# Designing a nanobody against a DUF7455 domain

How does a binder hold a surface where oily side chains sit beside acidic groups and exposed backbone? It has to cover the oily parts without leaving buried polar groups short of partners. That is the problem posed by this site on a DUF7455 domain-containing protein from the Terrabacteria group.

The target sequence: MSMTTTHSPSETATAPELSSLDRCDSCGAQAYVRVRLQSGELFFCGHHASEVKLALAETAMEWLDETDRLIADESI

The starting nanobody, 118 residues long: QVQLVETGGGLVQAGGSLRLSCATSGFLDDSLRLGWYRQAPGKERELVASIFLRDLAMYADSVKGRFTISRDNAKNTISLEMNSLKPDDTAVYYCNILSLRNRRDENWGQGTQVTVSS

Structure prediction before any mutation:
């Protein structure tokens, strides 16, 4: 069983929730992080997610982080 | 349906400054992404600056340090201060509002031309 964090489902090896259609709200690159706020949702690439993490820490209701997929995609 | 009207464009020398304003017919609040895009002839429209929540601003690398986005909720306006302008900044600039609650609800202004002469 993998880690019990919100980074990925505990069982899963299967479809990620984010796809190449999800674009960073700061630069337009593929998003790997979704932040759910009381005011709605924001999407970020790994770089911009790290820049905003402190600013959003107290307001984020959910922080979905799929940046592990960047490591897996570098398998070659 | 929110209406957006940009003003402040014009002709300016390289190194100069302009300030764009965007008047909105709706109230600005923390559920919106407010943005400025630009489109040069023959190029795709690109995000230049955005502001989320009350005051979290992000910028394209090509304008970081030279452009500043801001908003005035009392006046229902979004502004873009542009300093150290370069000929490559020549484009039509568009104001944009996107609902974070319903991301299909997106509104655009008609654009204002900025021309930077060398």
């Amino acid at each position: 069983m993998s880690m019990t964090t919100t980074h990925s489902p505990s069982e899963t090896a299967t479809a990620p929730e984010l796809s190449s259609l999800d674009r960073c709200d700061s630069c337009g690159a593929q998003a790997y992080v979704r932040v759910r706020l009381q005011s709605g949702e924001l999407f970020f690439c790994g770089h911009h997610a790290s820049e905003v993490k402190l600013a959003l820490a107290e307001t984020a209701m959910e922080w979905l982080d799929e940046t592990d997929r960047l490591i897996a995609d570098e398998s070659i | 349906q929110v209406q957006l009207v940009e003003t402040g464009g014009g002709l300016v020398q390289a190194g100069g400054s302009l300030r764009l304003s965007c008047a909105t017919s709706g109230f600005l609040d923390d559920s919106l992404r407010l943005g400025w895009y630009r489109q040069a002839p023959g190029k795709e429209r690109e995000l230049v600056a955005s502001i989320f929540l009350r005051d979290l601003a992000m910028y394209a690398d090509s304008v970081k340090g030279r452009f500043t986005i801001s908003r005035d909720n009392a006046k229902n306006t979004i502004s873009l201060e542009m300093n150290s302008l370069k000929p490559d900044d020549t484009a039509v600039y568009y104001c944009n509002i996107l609902s974070l609650r319903n991301r299909r609800d997106e509104n655009w202004g008609q654009g204002t031309q900025v021309t930077v002469s060398s």

Every structure here is computed, and every gain or loss in binding is an estimate rather than a measurement. Residues are numbered sequentially along each chain, without an antibody numbering scheme. Each design is built from and compared with the reference, the best design so far.

## S to V at position 31

Which way does binding move with S to V at position 31? It is predicted to deteriorate sharply. The binder's S31, in CDR1, only grazes target S39, and the valine version has no reliable pose. A branched, nonpolar side chain may suit this polar loop poorly, though so light a contact hardly explains the loss.

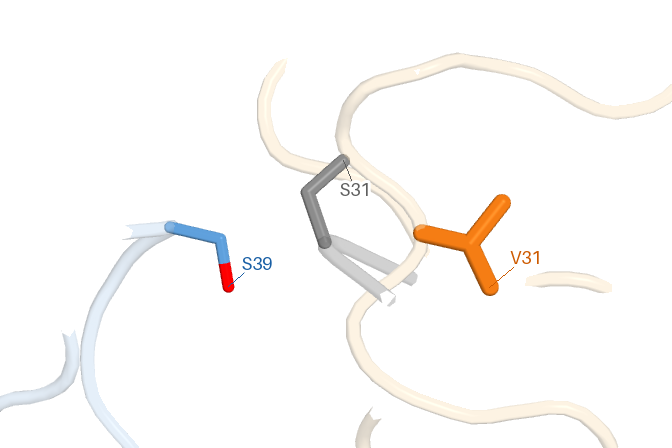
S to V at position 31 beside target S39, with the old side chain gray, the new one orange and target residues blue. The close-ups each come from a single predicted structure, whose polar contacts are dashed; the text counts only contacts that most of the models share.

## L to H at position 100

Does L to H at position 100 give better affinity than the reference? No, predicted affinity is much poorer. In CDR3, L100 rests against target G40 and L42 and makes a backbone-to-backbone hydrogen bond with target E41. With histidine, the binder cannot be placed confidently. A polar ring is probably a poor substitute in this snug, oily spot.

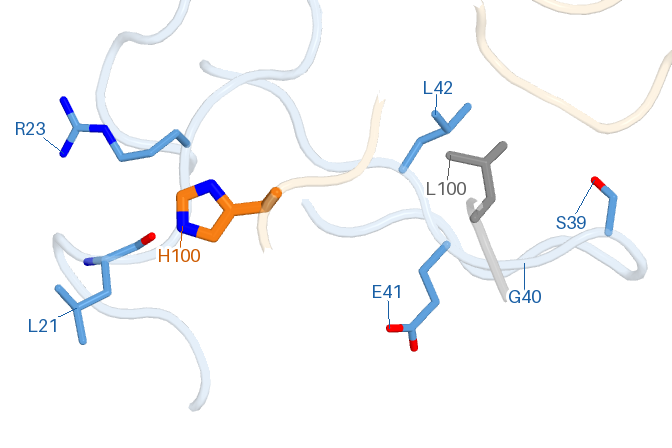
L to H at position 100, overlaid on the earlier pose, near target G40, E41 and L42.

## L to I at position 53, L to N at position 98

Do L to I at position 53 and L to N at position 98 improve or worsen binding? They are predicted to worsen it. L53 in CDR2 leans on target L37, while L98 in CDR3 just brushes target D25. One change moves a branch point and the other adds polarity. The resulting pose is uncertain, and either could be responsible.

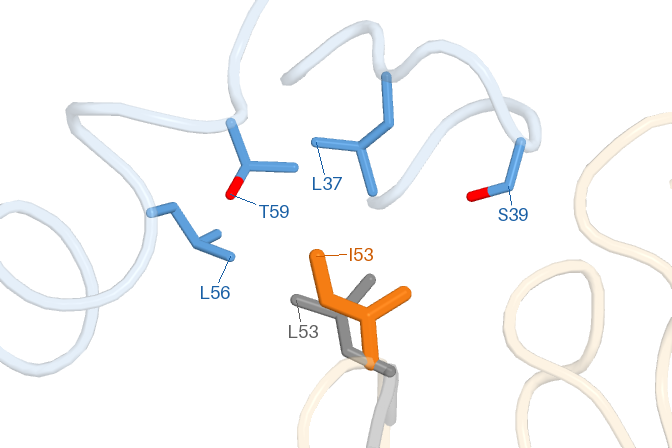
L to I at position 53, with target L37, S39, L56 and T59.

## R to S at position 101, R to G at position 104

What happens to binding with R to S at position 101 and R to G at position 104? It falls steeply in the prediction. R101 hydrogen-bonds to the backbone of target Q38 and lies against target S39, while R104 has no lasting contact. No dependable pose remains. Serine's shorter reach and glycine's flexibility in CDR3 could both contribute.

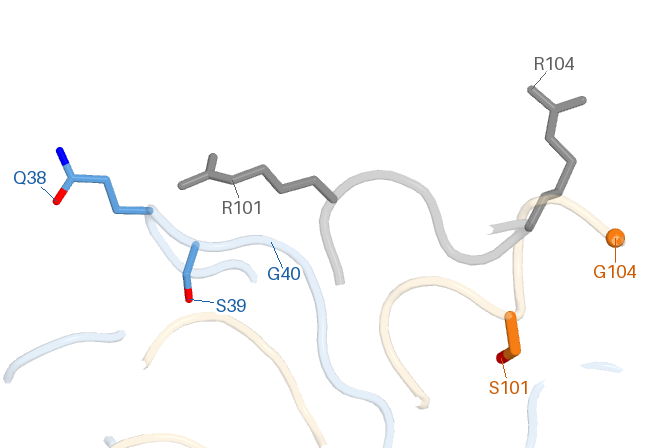
R to S at position 101 and R to G at position 104, overlaid on the earlier pose, with target Q38, S39 and G40.

## M to F at position 58

Does M to F at position 58 raise affinity above that of the reference? Yes, predicted affinity is much better. In CDR2, M58 touches target S26 and the helix residues H48, E51 and V52. Phenylalanine keeps all but E51, and its flat, rigid ring may fit this patch better than a flexible chain.

Elsewhere, binder S50 gains a hydrogen bond to the backbone of target S26, and binder L53 reaches target L42. The salt bridge from binder R33 to target D25 is lost, as are contacts from binder L47 to target S26 and binder L56 to target A55. This design becomes the reference.

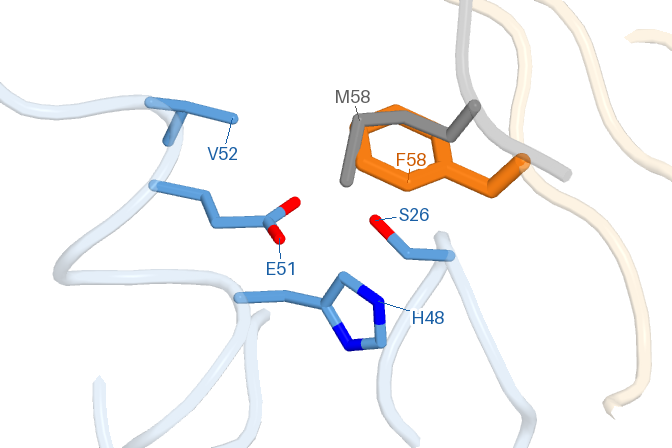
M to F at position 58, with target S26, H48, E51 and V52.

## F to M at position 58, R to S at position 101

Is binding helped or hurt by F to M at position 58 with R to S at position 101? The model says it is hurt. Methionine regains target E51 and the R33 salt bridge returns, but binder S50 loses its bond to target S26. S101 only skims target S39 and G40, where arginine sat against S39. Giving up the ring probably costs something, and the serine's share is unclear.

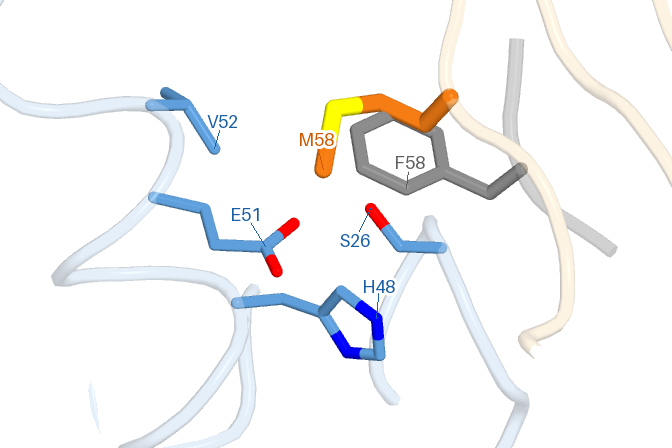
F to M at position 58, with target S26, H48, E51 and V52.

## S to A at position 50, F to K at position 58

In which direction do S to A at position 50 and F to K at position 58 move binding? Far downward, by prediction. S50 in CDR2 hydrogen-bonds to the backbone of target D25 and S26, which alanine's side chain cannot do. Lysine puts a charge where the ring covered target V52. No convincing pose emerges, and the two effects cannot be separated.

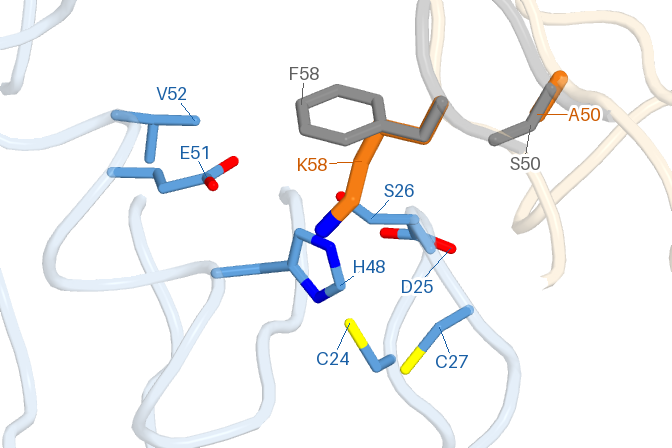
S to A at position 50 and F to K at position 58, overlaid on the earlier pose, near target D25, S26, H48 and V52.

## F to S at position 52

Does F to S at position 52 beat the reference on affinity? No, computed affinity is far poorer. F52 in CDR2 lies against target D25, L42 and F44, and the serine version finds no secure placement. A small polar group probably leaves the two hydrophobic strand residues uncovered.

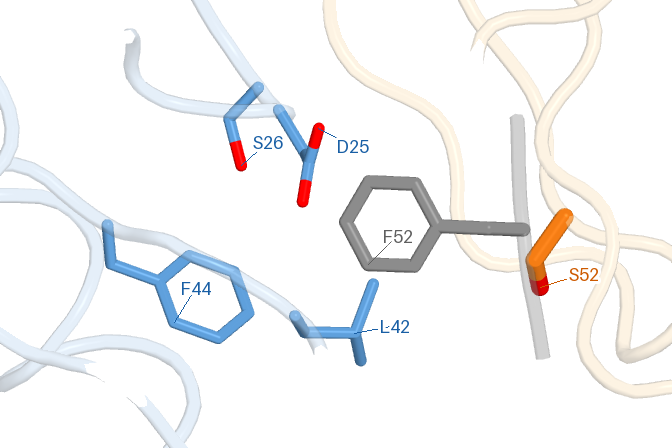
F to S at position 52, overlaid on the earlier pose, with target D25, S26, L42 and F44.

## L to F at position 100

Does L to F at position 100 strengthen or weaken binding? It is predicted to weaken it greatly. Leucine's fit against target G40 and L42 gives way to an uncertain pose. As with histidine, a ring may be the wrong shape beside the backbone bond to target E41, so hydrophobicity alone seems insufficient.

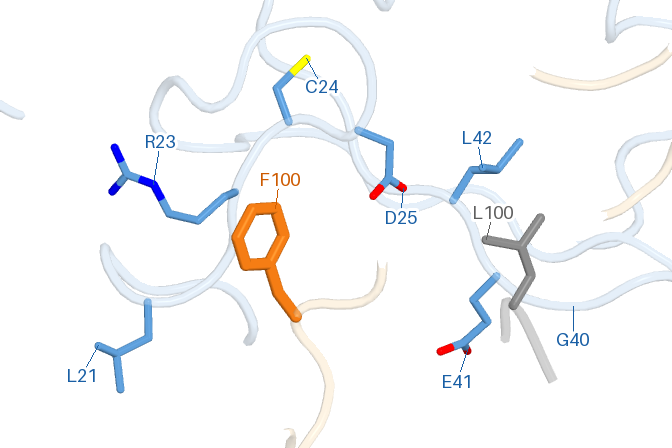
L to F at position 100, overlaid on the earlier pose, near target G40, E41 and L42.

## F to Y at position 52, F to S at position 58

How does binding respond to F to Y at position 52 with F to S at position 58? It is expected to deteriorate badly. These rings cover target L42 and F44, and target H48 and V52, respectively. One gains a hydroxyl and the other is removed, and no trustworthy pose results. Making both spots more polar may be the cause.

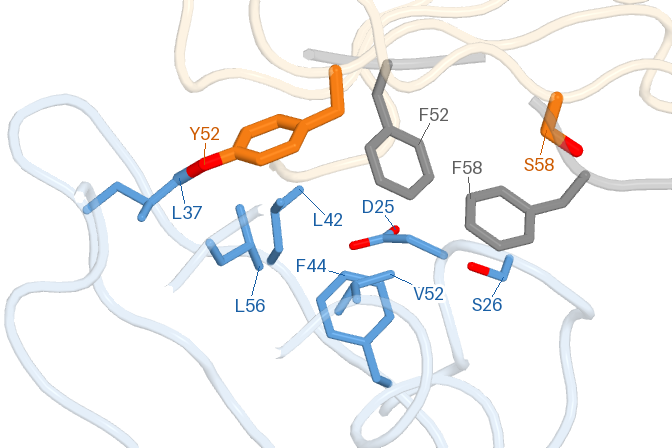
F to Y at position 52 and F to S at position 58, near target S26, L42, F44 and V52.

## L to I at position 56, R to P at position 103

Do L to I at position 56 and R to P at position 103 give better affinity? No, predicted affinity is much poorer. Binder L56 has no stable contact in the reference. R103, however, forms a salt bridge with target D25, hydrogen-bonds to the backbone of target E41 and lies on target F43. Proline lacks both the charge and the reach, making it the likelier, though unproven, reason that the pose becomes unreliable.

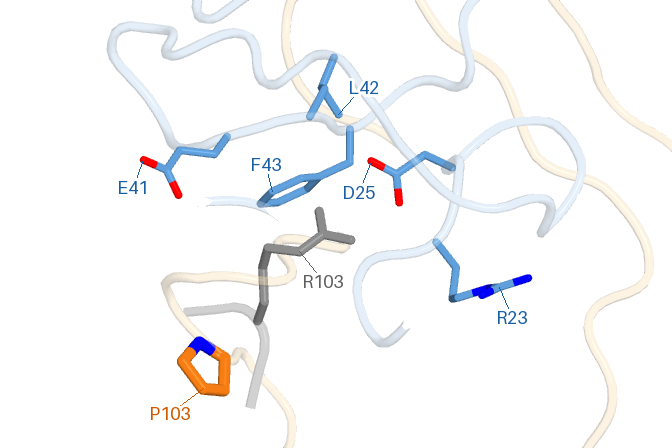
R to P at position 103, with target R23, D25, E41, L42 and F43.

## F to Y at position 52

Does F to Y at position 52, on its own, improve or worsen binding? It worsens predicted binding. Tyrosine keeps target L42 and F44 and adds a hydrogen bond to target S26, but loses contact with target D25. The new bond may not repay the cost of accommodating a hydroxyl. The loss is milder than when serine also occupies position 58, suggesting that the serine adds harm.

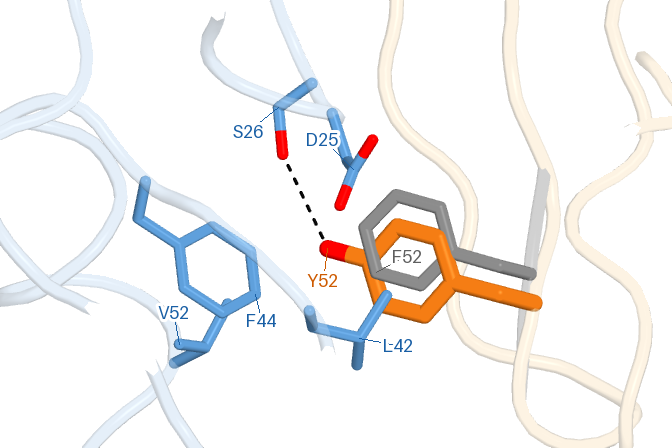
F to Y at position 52, with target D25, S26, L42, F44 and V52.

## F to I at position 58

Where does F to I at position 58 take binding? Sharply downward, in the model. Isoleucine touches target S26 and V52 but misses H48. The contacts from binder S50 to target S26 and binder L53 to target L42 also go, while the R33 salt bridge returns and binder D30 gains a backbone hydrogen bond to target S39. These polar gains apparently cannot replace the ring.

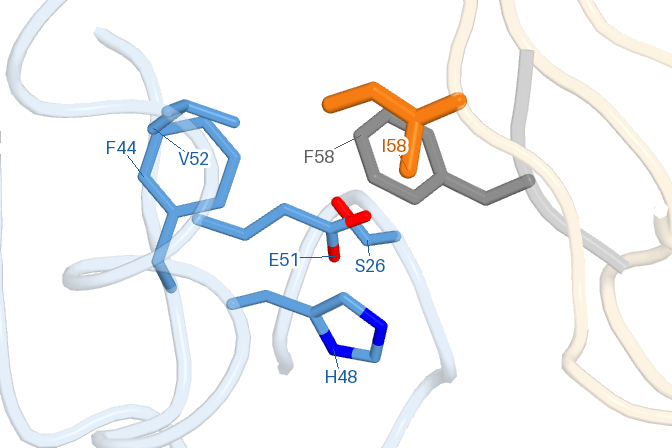
F to I at position 58, with target S26, F44, H48, E51 and V52.

## D to Y at position 30, S to N at position 50

Do D to Y at position 30 and S to N at position 50 give better affinity than the reference? Yes, predicted affinity is better. Y30 in CDR1 only grazes target S39, as aspartate did. N50 keeps the hydrogen bond to the backbone of target D25 but not that to S26. Binder S31 now settles against target S39, and R33 trades a backbone hydrogen bond with D25 for a salt bridge.

Removing a negative charge may help against an acidic target, but neither change is tested alone. Both are carried into the new reference.

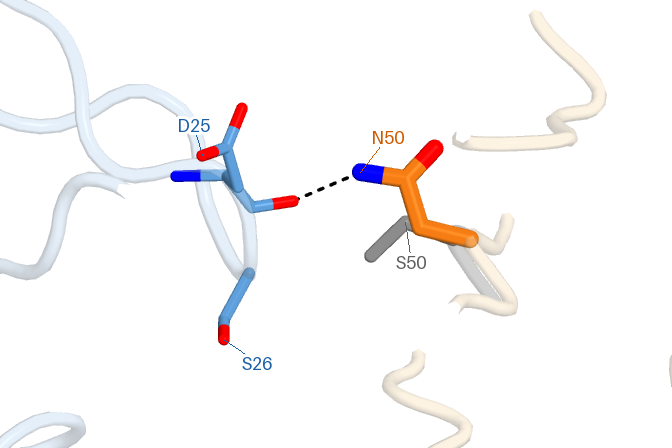
S to N at position 50, with target D25 and S26.

## S to Q at position 31

Is S to Q at position 31 good or bad for binding? Very bad, according to the prediction. Glutamine lies against target S39 just as serine does, so the contacts do not explain the drop. Taken with valine, it suggests that this position prefers a small side chain.

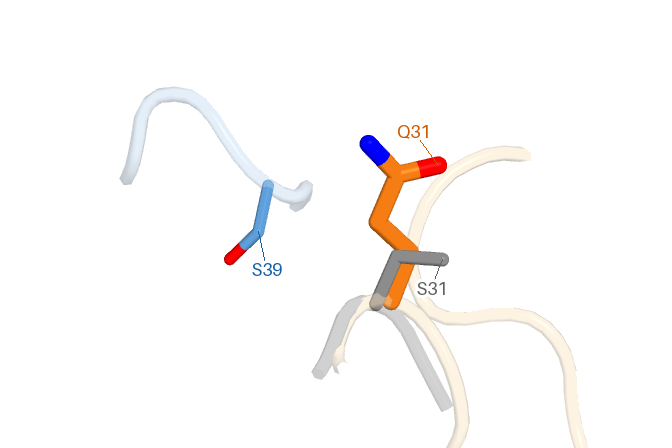
S to Q at position 31, beside target S39.

## L to V at position 53, F to M at position 58

Which way does binding go with L to V at position 53 and F to M at position 58? It is predicted to deteriorate greatly. The shorter valine loses target L37 and L42 and touches target L56 instead. Methionine keeps the ring's partners and adds target E51, while binder L56 moves onto the target helix. CDR2 seems to be seated differently, and either change may contribute.

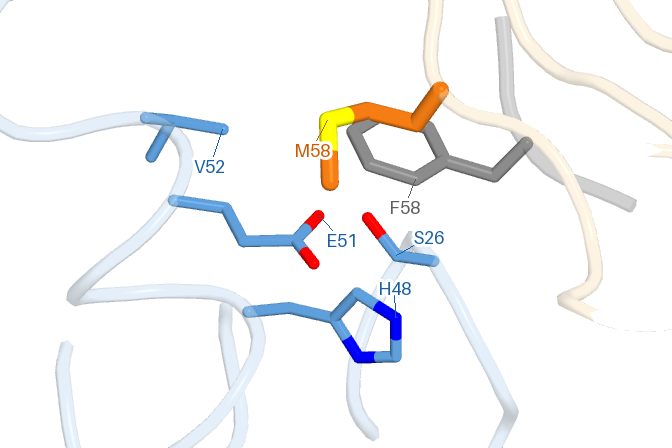
F to M at position 58, with target S26, H48, E51 and V52.

## F to L at position 58

Does F to L at position 58 offer better affinity than the reference? No, modelled affinity is far poorer. Leucine keeps only target V52, losing S26 and H48. Binder F52 also loses target F44, and binder L53 loses target L42. Methionine, isoleucine and leucine all trail phenylalanine, which suggests that the ring's shape helps seat its neighbors.

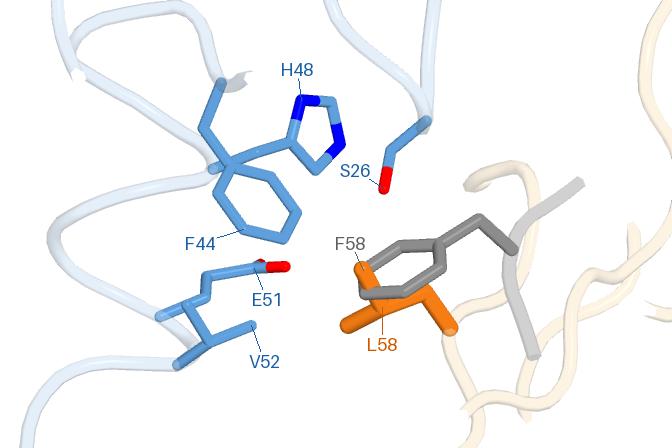
F to L at position 58, with target S26, F44, H48, E51 and V52.

## The resulting design

The best design carries D to Y at position 30, S to N at position 50 and M to F at position 58. It is predicted to bind far better than the start, with moderate confidence in the modelled interface.

Its sequence: QVQLVETGGGLVQAGGSLRLSCATSGFLDYSLRLGWYRQAPGKERELVANIFLRDLAFYADSVKGRFTISRDNAKNTISLEMNSLKPDDTAVYYCNILSLRNRRDENWGQGTQVTVSS

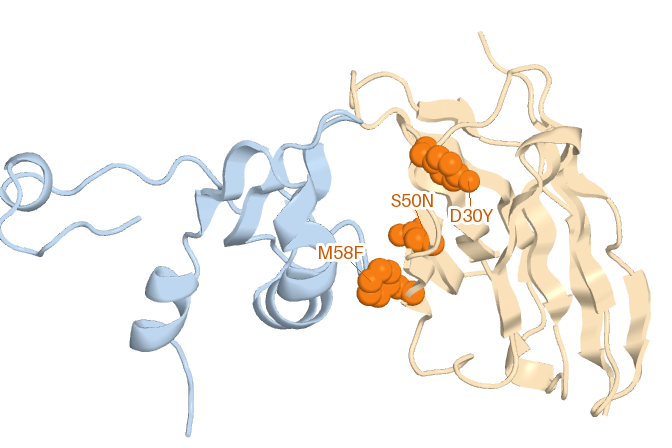
The final complex, with the target pale blue, the binder pale orange and the side chains that differ from the start as orange spheres.

## What does this target want from a binder?

The predictions favor a hydrophobic core with particular shapes: phenylalanine at binder position 58 against target S26, H48 and V52, phenylalanine at 52 over target L42 and F44, and leucine at 100 beside target G40 and L42. Leucine at 53 covers target L37 and L42, though it is changed only in combination.

Around that core, the favored design surrounds target D25 with salt bridges from R33 and R103 and a backbone hydrogen bond from N50. R101 holds the target loop at Q38 and S39, with a small serine nearby at binder position 31. Y30 and N50 are supported only as a pair.

The predictions argue against aliphatic side chains at binder position 58, hydroxyl-bearing ones at 52, rings at 100 and larger residues at 31. An added hydrogen bond or salt bridge does not appear to be worth disturbing the fit of the core.